# Side-chain swaps in a minibinder against CopC

The surface our binder covers is a patch of beta strands and neighbouring loops, where hydrophobic and aromatic side chains lie among arginines and acidic residues. It belongs to the copper resistance protein CopC from a Candidatus Rokubacteria bacterium.

The target sequence: MTVAPRLGPAVTLAALLAVGGAAGAHAFLERAEPRDGSVVREAPREVKLFFTERLEPAYSSARVVDAQGRTVDRGTSGVDRENRAMLRVPVPSLPSGVYKVLWRVLSVDAHITEGQVTFRVSAGP

The starting binder, 73 residues with an N-terminal loop and two helices: GDDDADDEFRPDEAYPPAEQQRRRLRRAFREYAIRLFVLGLRFARGEASAEELRDFTRETTREFLQTLREILQ

The two are predicted to dock like this:
Amino acid sequence: MTVAPRLGPAVTLAALLAVGGAAGAHAFLERAEPRDGSVVREAPREVKLFFTERLEPAYSSARVVDAQGRTVDRGTSGVDRENRAMLRVPVPSLPSGVYKVLWRVLSVDAHITEGQVTFRVSAGP
Amino acid sequence: GDDDADDEFRPDEAYPPAEQQRRRLRRAFREYAIRLFVLGLRFARGEASAEELRDFTRETTREFLQTLREILQ
Repeated sequence: MTVAPRLGPAVTLAALLAVGGAAGAHAFLERAEPRDGSVVREAPREVKLFFTERLEPAYSSARVVDAQGRTVDRGTSGVDRENRAMLRVPVPSLPSGVYKVLWRVLSVDAHITEGQVTFRVSAGP
Repeated sequence: GDDDADDEFRPDEAYPPAEQQRRRLRRAFREYAIRLFVLGLRFARGEASAEELRDFTRETTREFLQTLREILQ
């Protein structure tokens, strides 16, 4: 088990939730489209992040970066109007490569969580 | 492009060391203020009891102070 000498902010926050989380409702990432760690053959038009709690729109956002750390999303991430527990991140047509989705959300109970999702676009043969 | 704007998703390790602590402190204070504001709004809207507001405020303050200790050591 290789853990950095200091836990990162996301790991530290998750540990706090594990110890004392019954008092407030933190938004944990429940699933992502594309799935974390997945390889997709067709570039998505948007990334969808589904959380365990409803999100405050004004303080919840995400960004997609490529392997060089360059931002590749459209800058228009937002909480979905019909599903307040879903964060959408529109993207242009992404070339083959590895991408990270960096997210930071505020639950309606005022808890901040953050994390990342990684996926790869693998253009067909 | 205009690349000097603060980027909330850029990791602190990507900035010069002298700047890293200042950015972490600024972020910690901003997040604490936002969390208290949202808690106050929920109470004002009747979406939280006075006891819930007190408990959440105390927890939020404890987490903020722990974050400050981590930044300042």

Nothing here has been assayed: the structures and all effects on binding are a model's predictions. Each design is made from, and compared with, the best one so far, which we call the baseline.

## Asparagine in place of Phe9

With asparagine in place of Phe9, the binder is predicted to bind more weakly. From the binder's loop, phenylalanine rests against the target's strands at Ser61, Ala62, Arg63, Leu102, Trp103 and Arg104. The variant cannot be placed reliably, but a small amide probably cannot cover that patch. We keep phenylalanine.

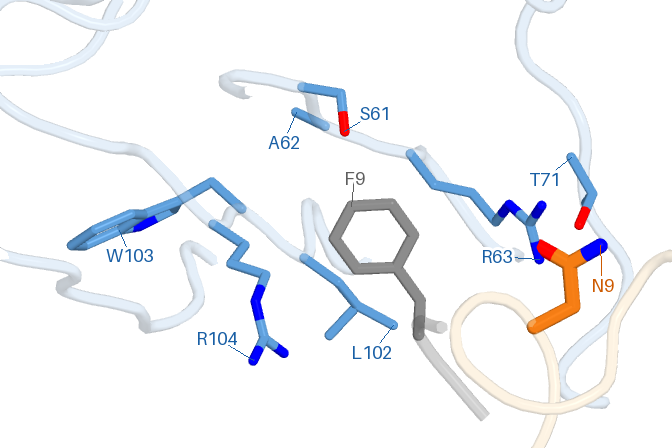
Asparagine (orange) in place of Phe9 (gray), overlaid on the earlier pose, with target residues including Arg63, Leu102 and Trp103 in blue. Throughout, dashed lines are the polar contacts of just the one model drawn; the text follows the consensus of the predictions, so the two can differ.

## Aspartate in place of Phe9

Aspartate in place of Phe9 is predicted to impair binding. Again there is no trustworthy pose, so we can only infer that a short, charged side chain is a poor substitute for the ring's broad packing. The baseline stands.

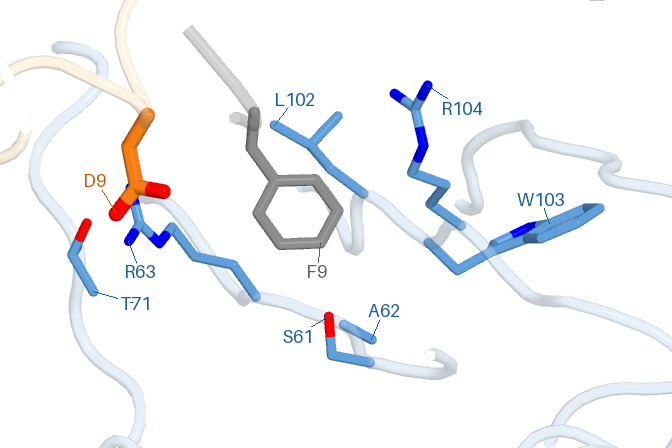
Aspartate in place of Phe9, overlaid on the earlier pose near target Arg63, Leu102 and Trp103.

## Aspartate in place of Glu31

Aspartate in place of Glu31 is predicted to improve binding, and this design becomes the baseline. From the first helix, either acid forms a salt bridge with the target's Arg104 and touches its Ile112. The unchanged contacts don't explain the gain, though a shorter side chain may lose less freedom on binding.

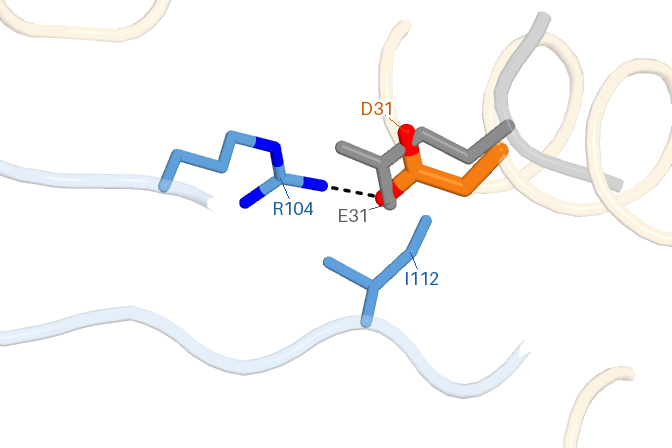
Aspartate in place of Glu31, with target Arg104 and Ile112.

## Arginine in place of Leu41

The design with arginine in place of Leu41 outperforms the baseline in silico. Leucine, on the first helix, has no lasting contact with CopC, whereas arginine reaches the target's Glu56. That salt bridge plausibly outweighs the loss of packing between binder Val38 and target Leu106. We carry arginine forward.

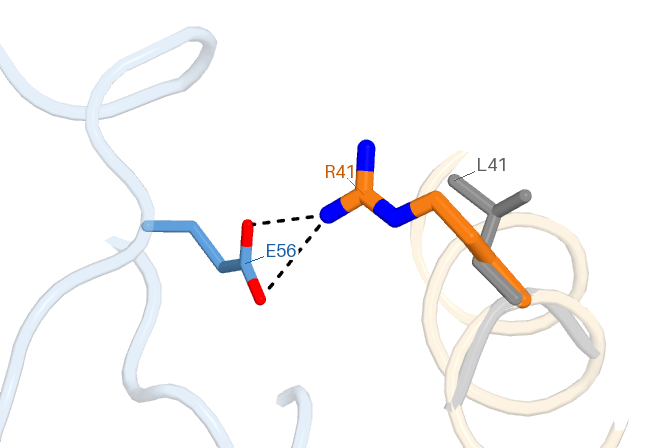
Arginine in place of Leu41 beside target Glu56, with the old binder overlaid on the new pose.

## Aspartate in place of Glu8

Aspartate in place of Glu8 is predicted to be advantageous. This loop position gives up a hydrogen bond to the target's Ser61 and instead lies against its Arg104, forming a salt bridge. The charge pair seems the more useful interaction, and the swap joins the baseline.

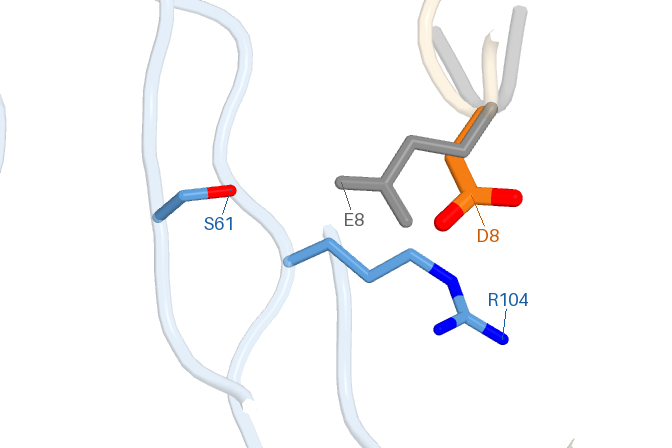
Aspartate in place of Glu8, with target Ser61 and Arg104.

## Glutamine in place of Asp31

Glutamine in place of Asp31 is predicted to be severely damaging. Aspartate pairs with the target's Arg104 and touches its Ile112, while the glutamine design has no dependable pose. A neutral amide cannot form a salt bridge, which suggests that the charge matters. Aspartate stays.

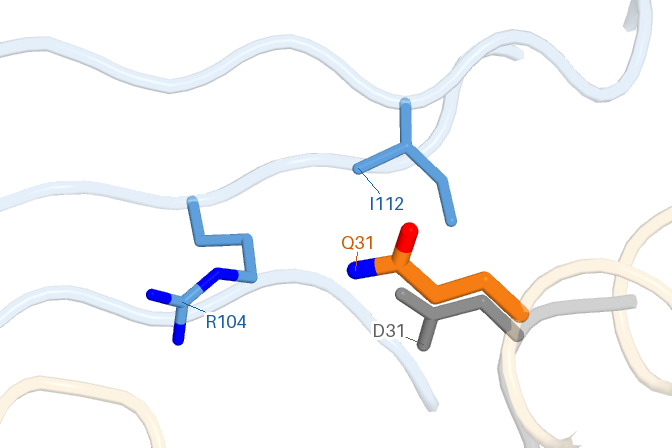
Glutamine in place of Asp31, with target Arg104 and Ile112.

## Alanine in place of Phe9

With alanine in place of Phe9, the design is predicted to bind far more weakly, and we drop it. Where the ring spreads across the target's strands, a methyl group only grazes Arg63. The binder's Asp7 and Asp8 also lose their salt bridges, so phenylalanine may hold that stretch of loop in position.

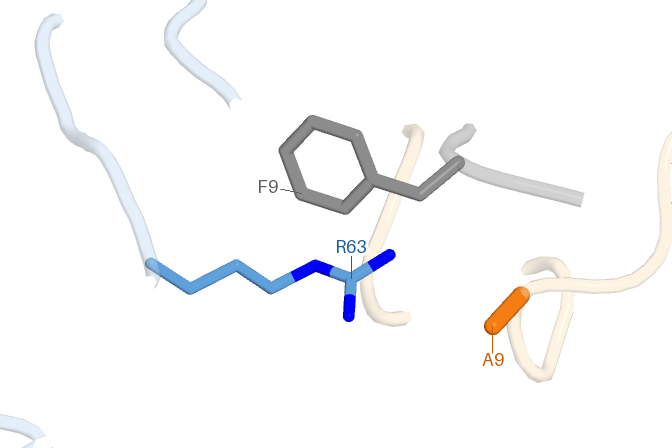
Alanine in place of Phe9 near target Arg63, with the old binder overlaid on the new pose.

## Isoleucine in place of Arg30

Isoleucine in place of Arg30 underperforms badly in silico. This first-helix arginine sits near the target's Arg104, where we might expect repulsion. Yet isoleucine finds no stable contact, and the binder's Asp7 and Asp8 lose their bridges to target Arg63 and Arg104. Arg30 may support the loop indirectly, and it stays.

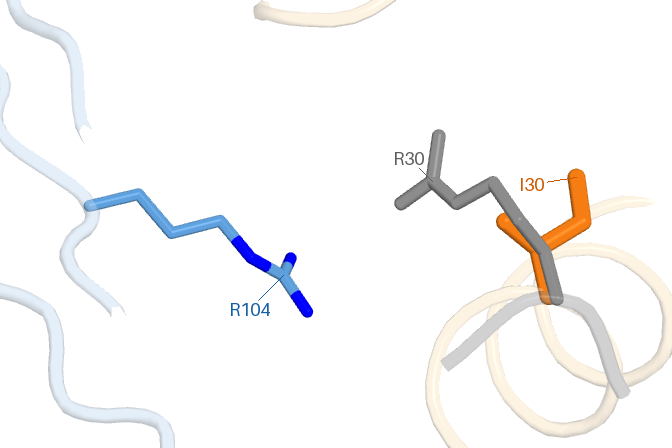
Isoleucine in place of Arg30, with target Arg104.

## Tyrosine in place of Leu39

With tyrosine in place of Leu39, the binder is predicted to bind more tightly, giving a new baseline. Both side chains lean from the first helix onto the target's Ala110. Elsewhere, binder Val38 regains target Leu106, and Phe56 on the second helix meets Ala110. Perhaps the larger ring settles the surrounding packing.

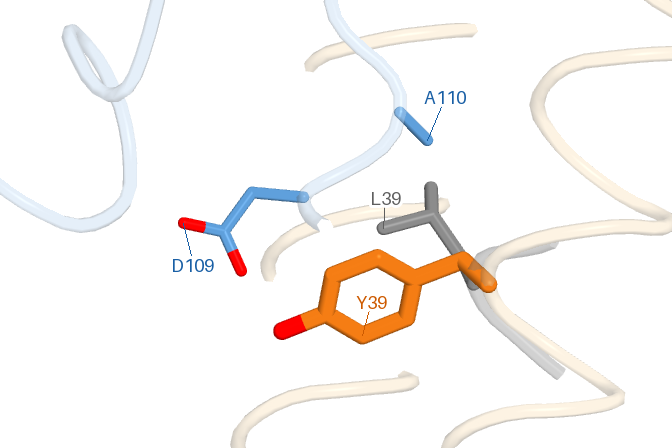
Tyrosine in place of Leu39, with target Asp109 and Ala110.

## Tryptophan in place of Phe9, glutamate in place of Arg35

Together, tryptophan in place of Phe9 and glutamate in place of Arg35 are predicted to impair binding greatly. Tryptophan covers much the same patch as phenylalanine. On the first helix, Arg35 hydrogen-bonds to the target's Ala110 backbone and His111; glutamate bonds to the Ile112 backbone instead. Binder Asp7 also loses its salt bridge. Either the extra bulk or the charge reversal could be responsible, and neither swap is kept.

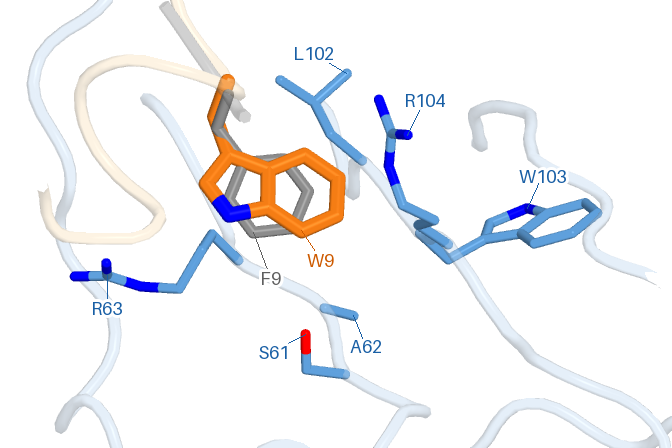
Tryptophan in place of Phe9, with target residues including Arg63, Trp103 and Arg104.

## Aspartate in place of Arg30

Aspartate in place of Arg30 is predicted to be damaging. An acid could in principle attract the target's Arg104, but this one finds no steady partner, and binder Asp8 stops packing against that arginine. As with isoleucine, the cost may come through the loop. We keep Arg30.

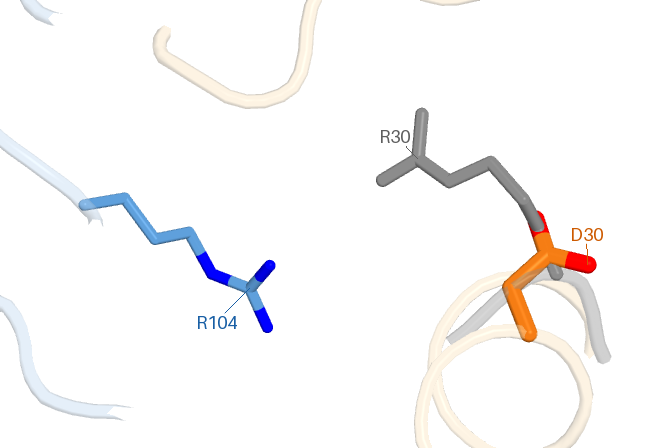
Aspartate in place of Arg30, with target Arg104.

## Proline in place of Arg10

Proline in place of Arg10 underperforms in silico and is set aside. Neither residue holds a contact with CopC, but binder Asp7 loses its bridge to target Arg63. Proline restricts the backbone, which may disturb the loop's shape.

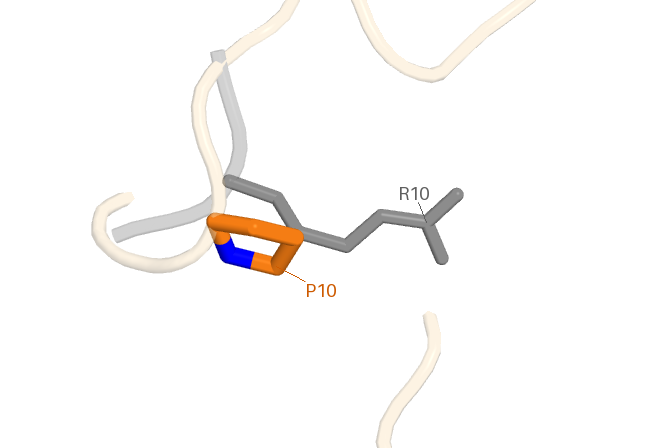
Proline in place of Arg10, with no target residue near enough to draw.

## Tyrosine in place of Asp31

The design with tyrosine in place of Asp31 is predicted to bind much more weakly. The ring lies against the target's Arg104 and Ile112, but the salt bridge is gone. Packing apparently cannot replace the negative charge here, so aspartate remains.

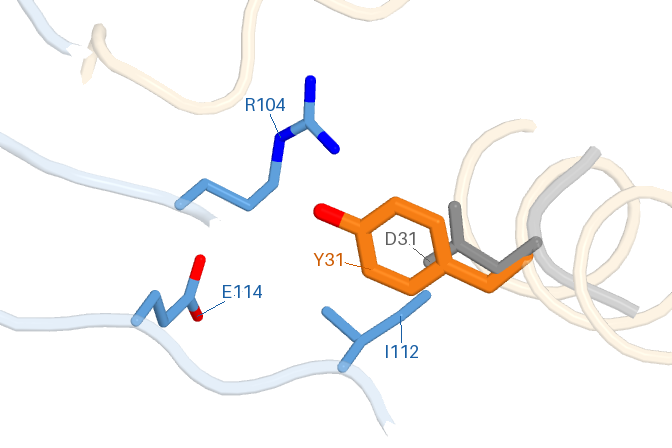
Tyrosine in place of Asp31, with target Arg104, Ile112 and Glu114.

## Valine in place of Arg41

Valine in place of Arg41 is predicted to impair binding. Short and uncharged, it loses the bridge to the target's Glu56 and, like leucine before it, offers no lasting contact in return. That supports a role for the charge pair, and we retain arginine.

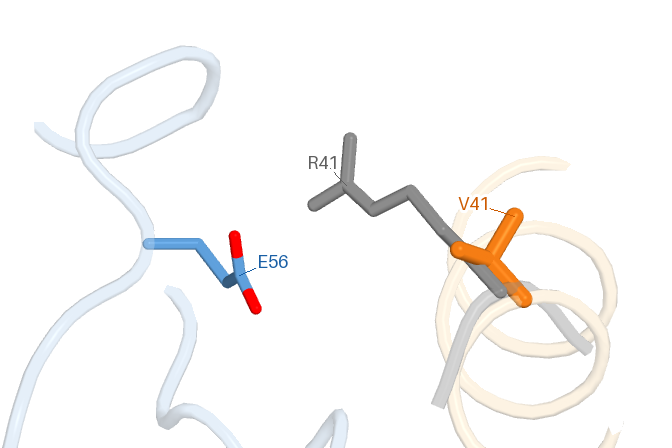
Valine in place of Arg41, with target Glu56.

## Valine in place of Arg10, tryptophan in place of Ile34

Combining valine in place of Arg10 with tryptophan in place of Ile34 is predicted to improve binding, and both enter the baseline. In the loop, valine just brushes the target's Arg63. On the first helix, isoleucine touches only target Tyr59, while tryptophan also covers Glu56, Ala58 and Leu106. Binder Arg30 gains a hydrogen bond to Tyr59, although Val38 loses touch with that ring. Broader packing is a plausible cause, but neither swap is tested alone.

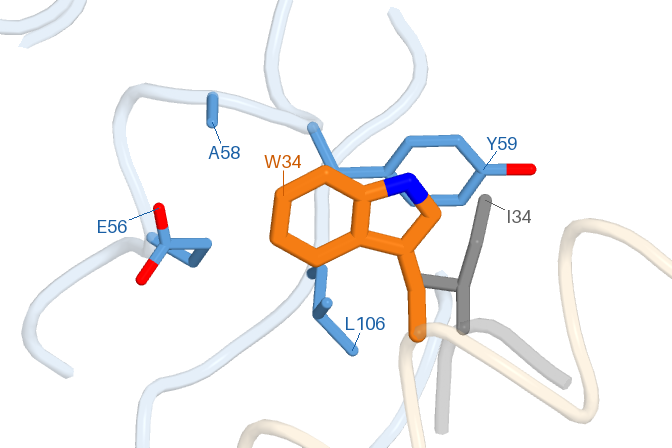
Tryptophan in place of Ile34, with target Glu56, Ala58, Tyr59 and Leu106.

## Asparagine in place of Arg24

Asparagine in place of Arg24 is predicted to be damaging. Neither side chain engages CopC steadily from this first-helix position. Binder Asp31 gains packing against target Tyr59, while binder Arg35 loses packing against target Ala110. These shifts don't clearly explain the result, and the baseline holds.

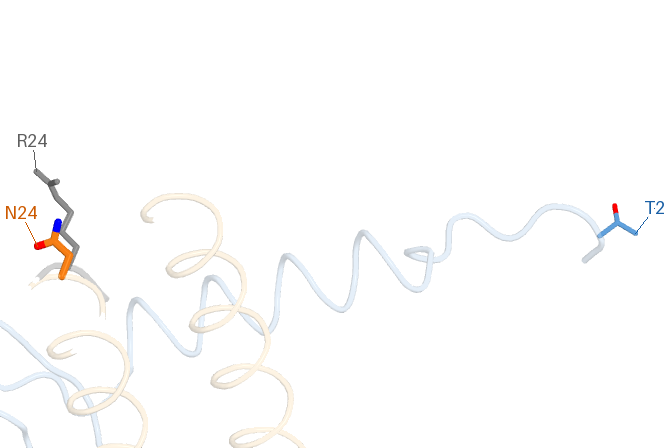
Asparagine in place of Arg24, with target Thr2.

## Arginine in place of Glu70

Arginine in place of Glu70 is predicted to be tolerated, with binding about unchanged. Glutamate, on the second helix, only skims the target's Ala4, and arginine has no persistent contact. The position seems too peripheral for charge to matter much. The baseline keeps glutamate.

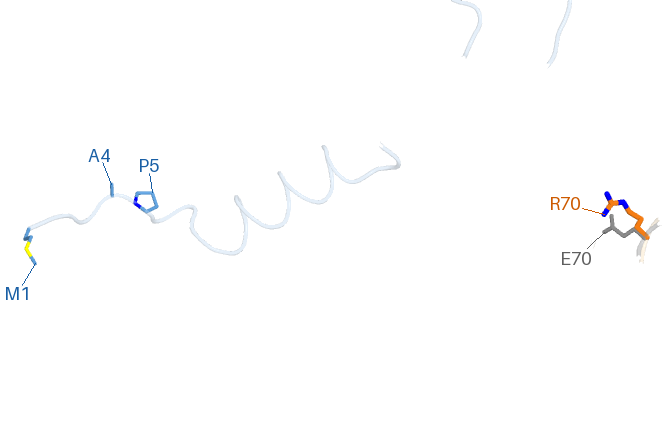
Arginine in place of Glu70, with target Met1, Ala4 and Pro5.

## Lysine in place of Phe9

With lysine in place of Phe9, the binder is predicted to bind more weakly. The pose moves, lysine meets the target's Thr71 instead of the ring's usual partners, and binder Asp7 loses its salt bridge. A flexible cation probably suits this arginine-flanked patch poorly. Phenylalanine stays.

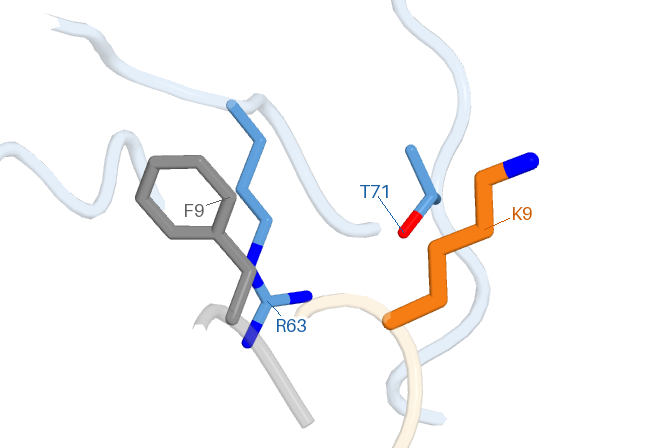
Lysine in place of Phe9 near target Arg63 and Thr71, with the old binder overlaid on the new pose.

## Methionine in place of Val38

Methionine in place of Val38 underperforms in silico and is not kept. From the first helix, both touch the target's Glu56, Leu106, Val108 and Ala110, so the contacts leave the difference unexplained. Compact valine may simply fit better than a longer, flexible chain.

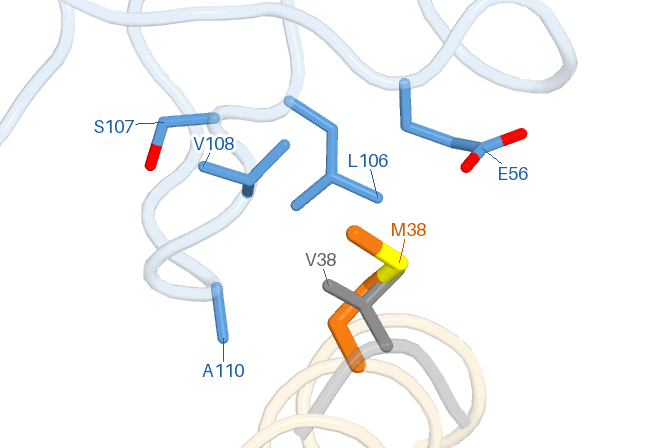
Methionine in place of Val38, with target residues including Glu56, Leu106, Val108 and Ala110.

## The combined swaps and what CopC wants

The best design overall carries Asp8, Val10, Asp31, Trp34, Tyr39 and Arg41. It far outperforms the start in silico, and its interface is predicted with confidence.

Its sequence: GDDDADDDFVPDEAYPPAEQQRRRLRRAFRDYAWRLFVYGRRFARGEASAEELRDFTRETTREFLQTLREILQ

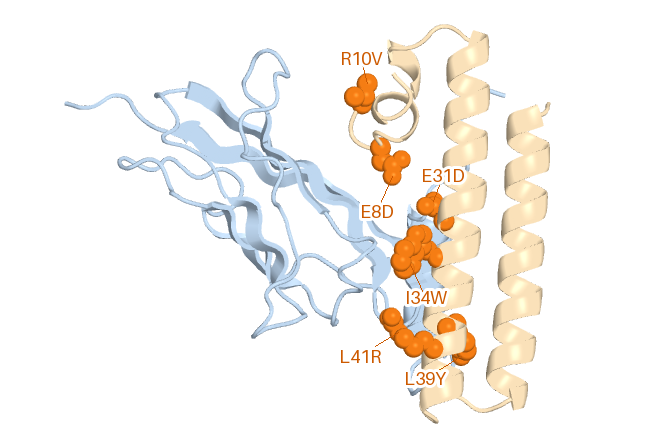
The whole final complex, with CopC pale blue, the binder pale orange and side chains that differ from the start as orange spheres.

In the binder's loop, the predictions favor phenylalanine at position 9 lying across the target's strands, with aspartates at 7 and 8 pairing with target Arg63 and Arg104.

Along the first helix, they favor a short acid at 31, also facing Arg104, and arginine at 41 for target Glu56. For packing, they prefer compact valine at 38 and tyrosine at 39, around target Ala110. Tryptophan at 34 spans target Tyr59 and Leu106, though its predicted benefit is seen only alongside Val10. The binder's Arg35 bonds to the Ala110 backbone and its Arg42 pairs with target Asp109, but neither is varied alone.

The predictions argue against small or polar residues at 9, neutral ones at 31, proline at 10, methionine at 38, and Trp9 combined with Glu35. They also favor keeping the binder's Arg24 and Arg30: a residue that looks idle, or even repulsive, can still be costly to replace.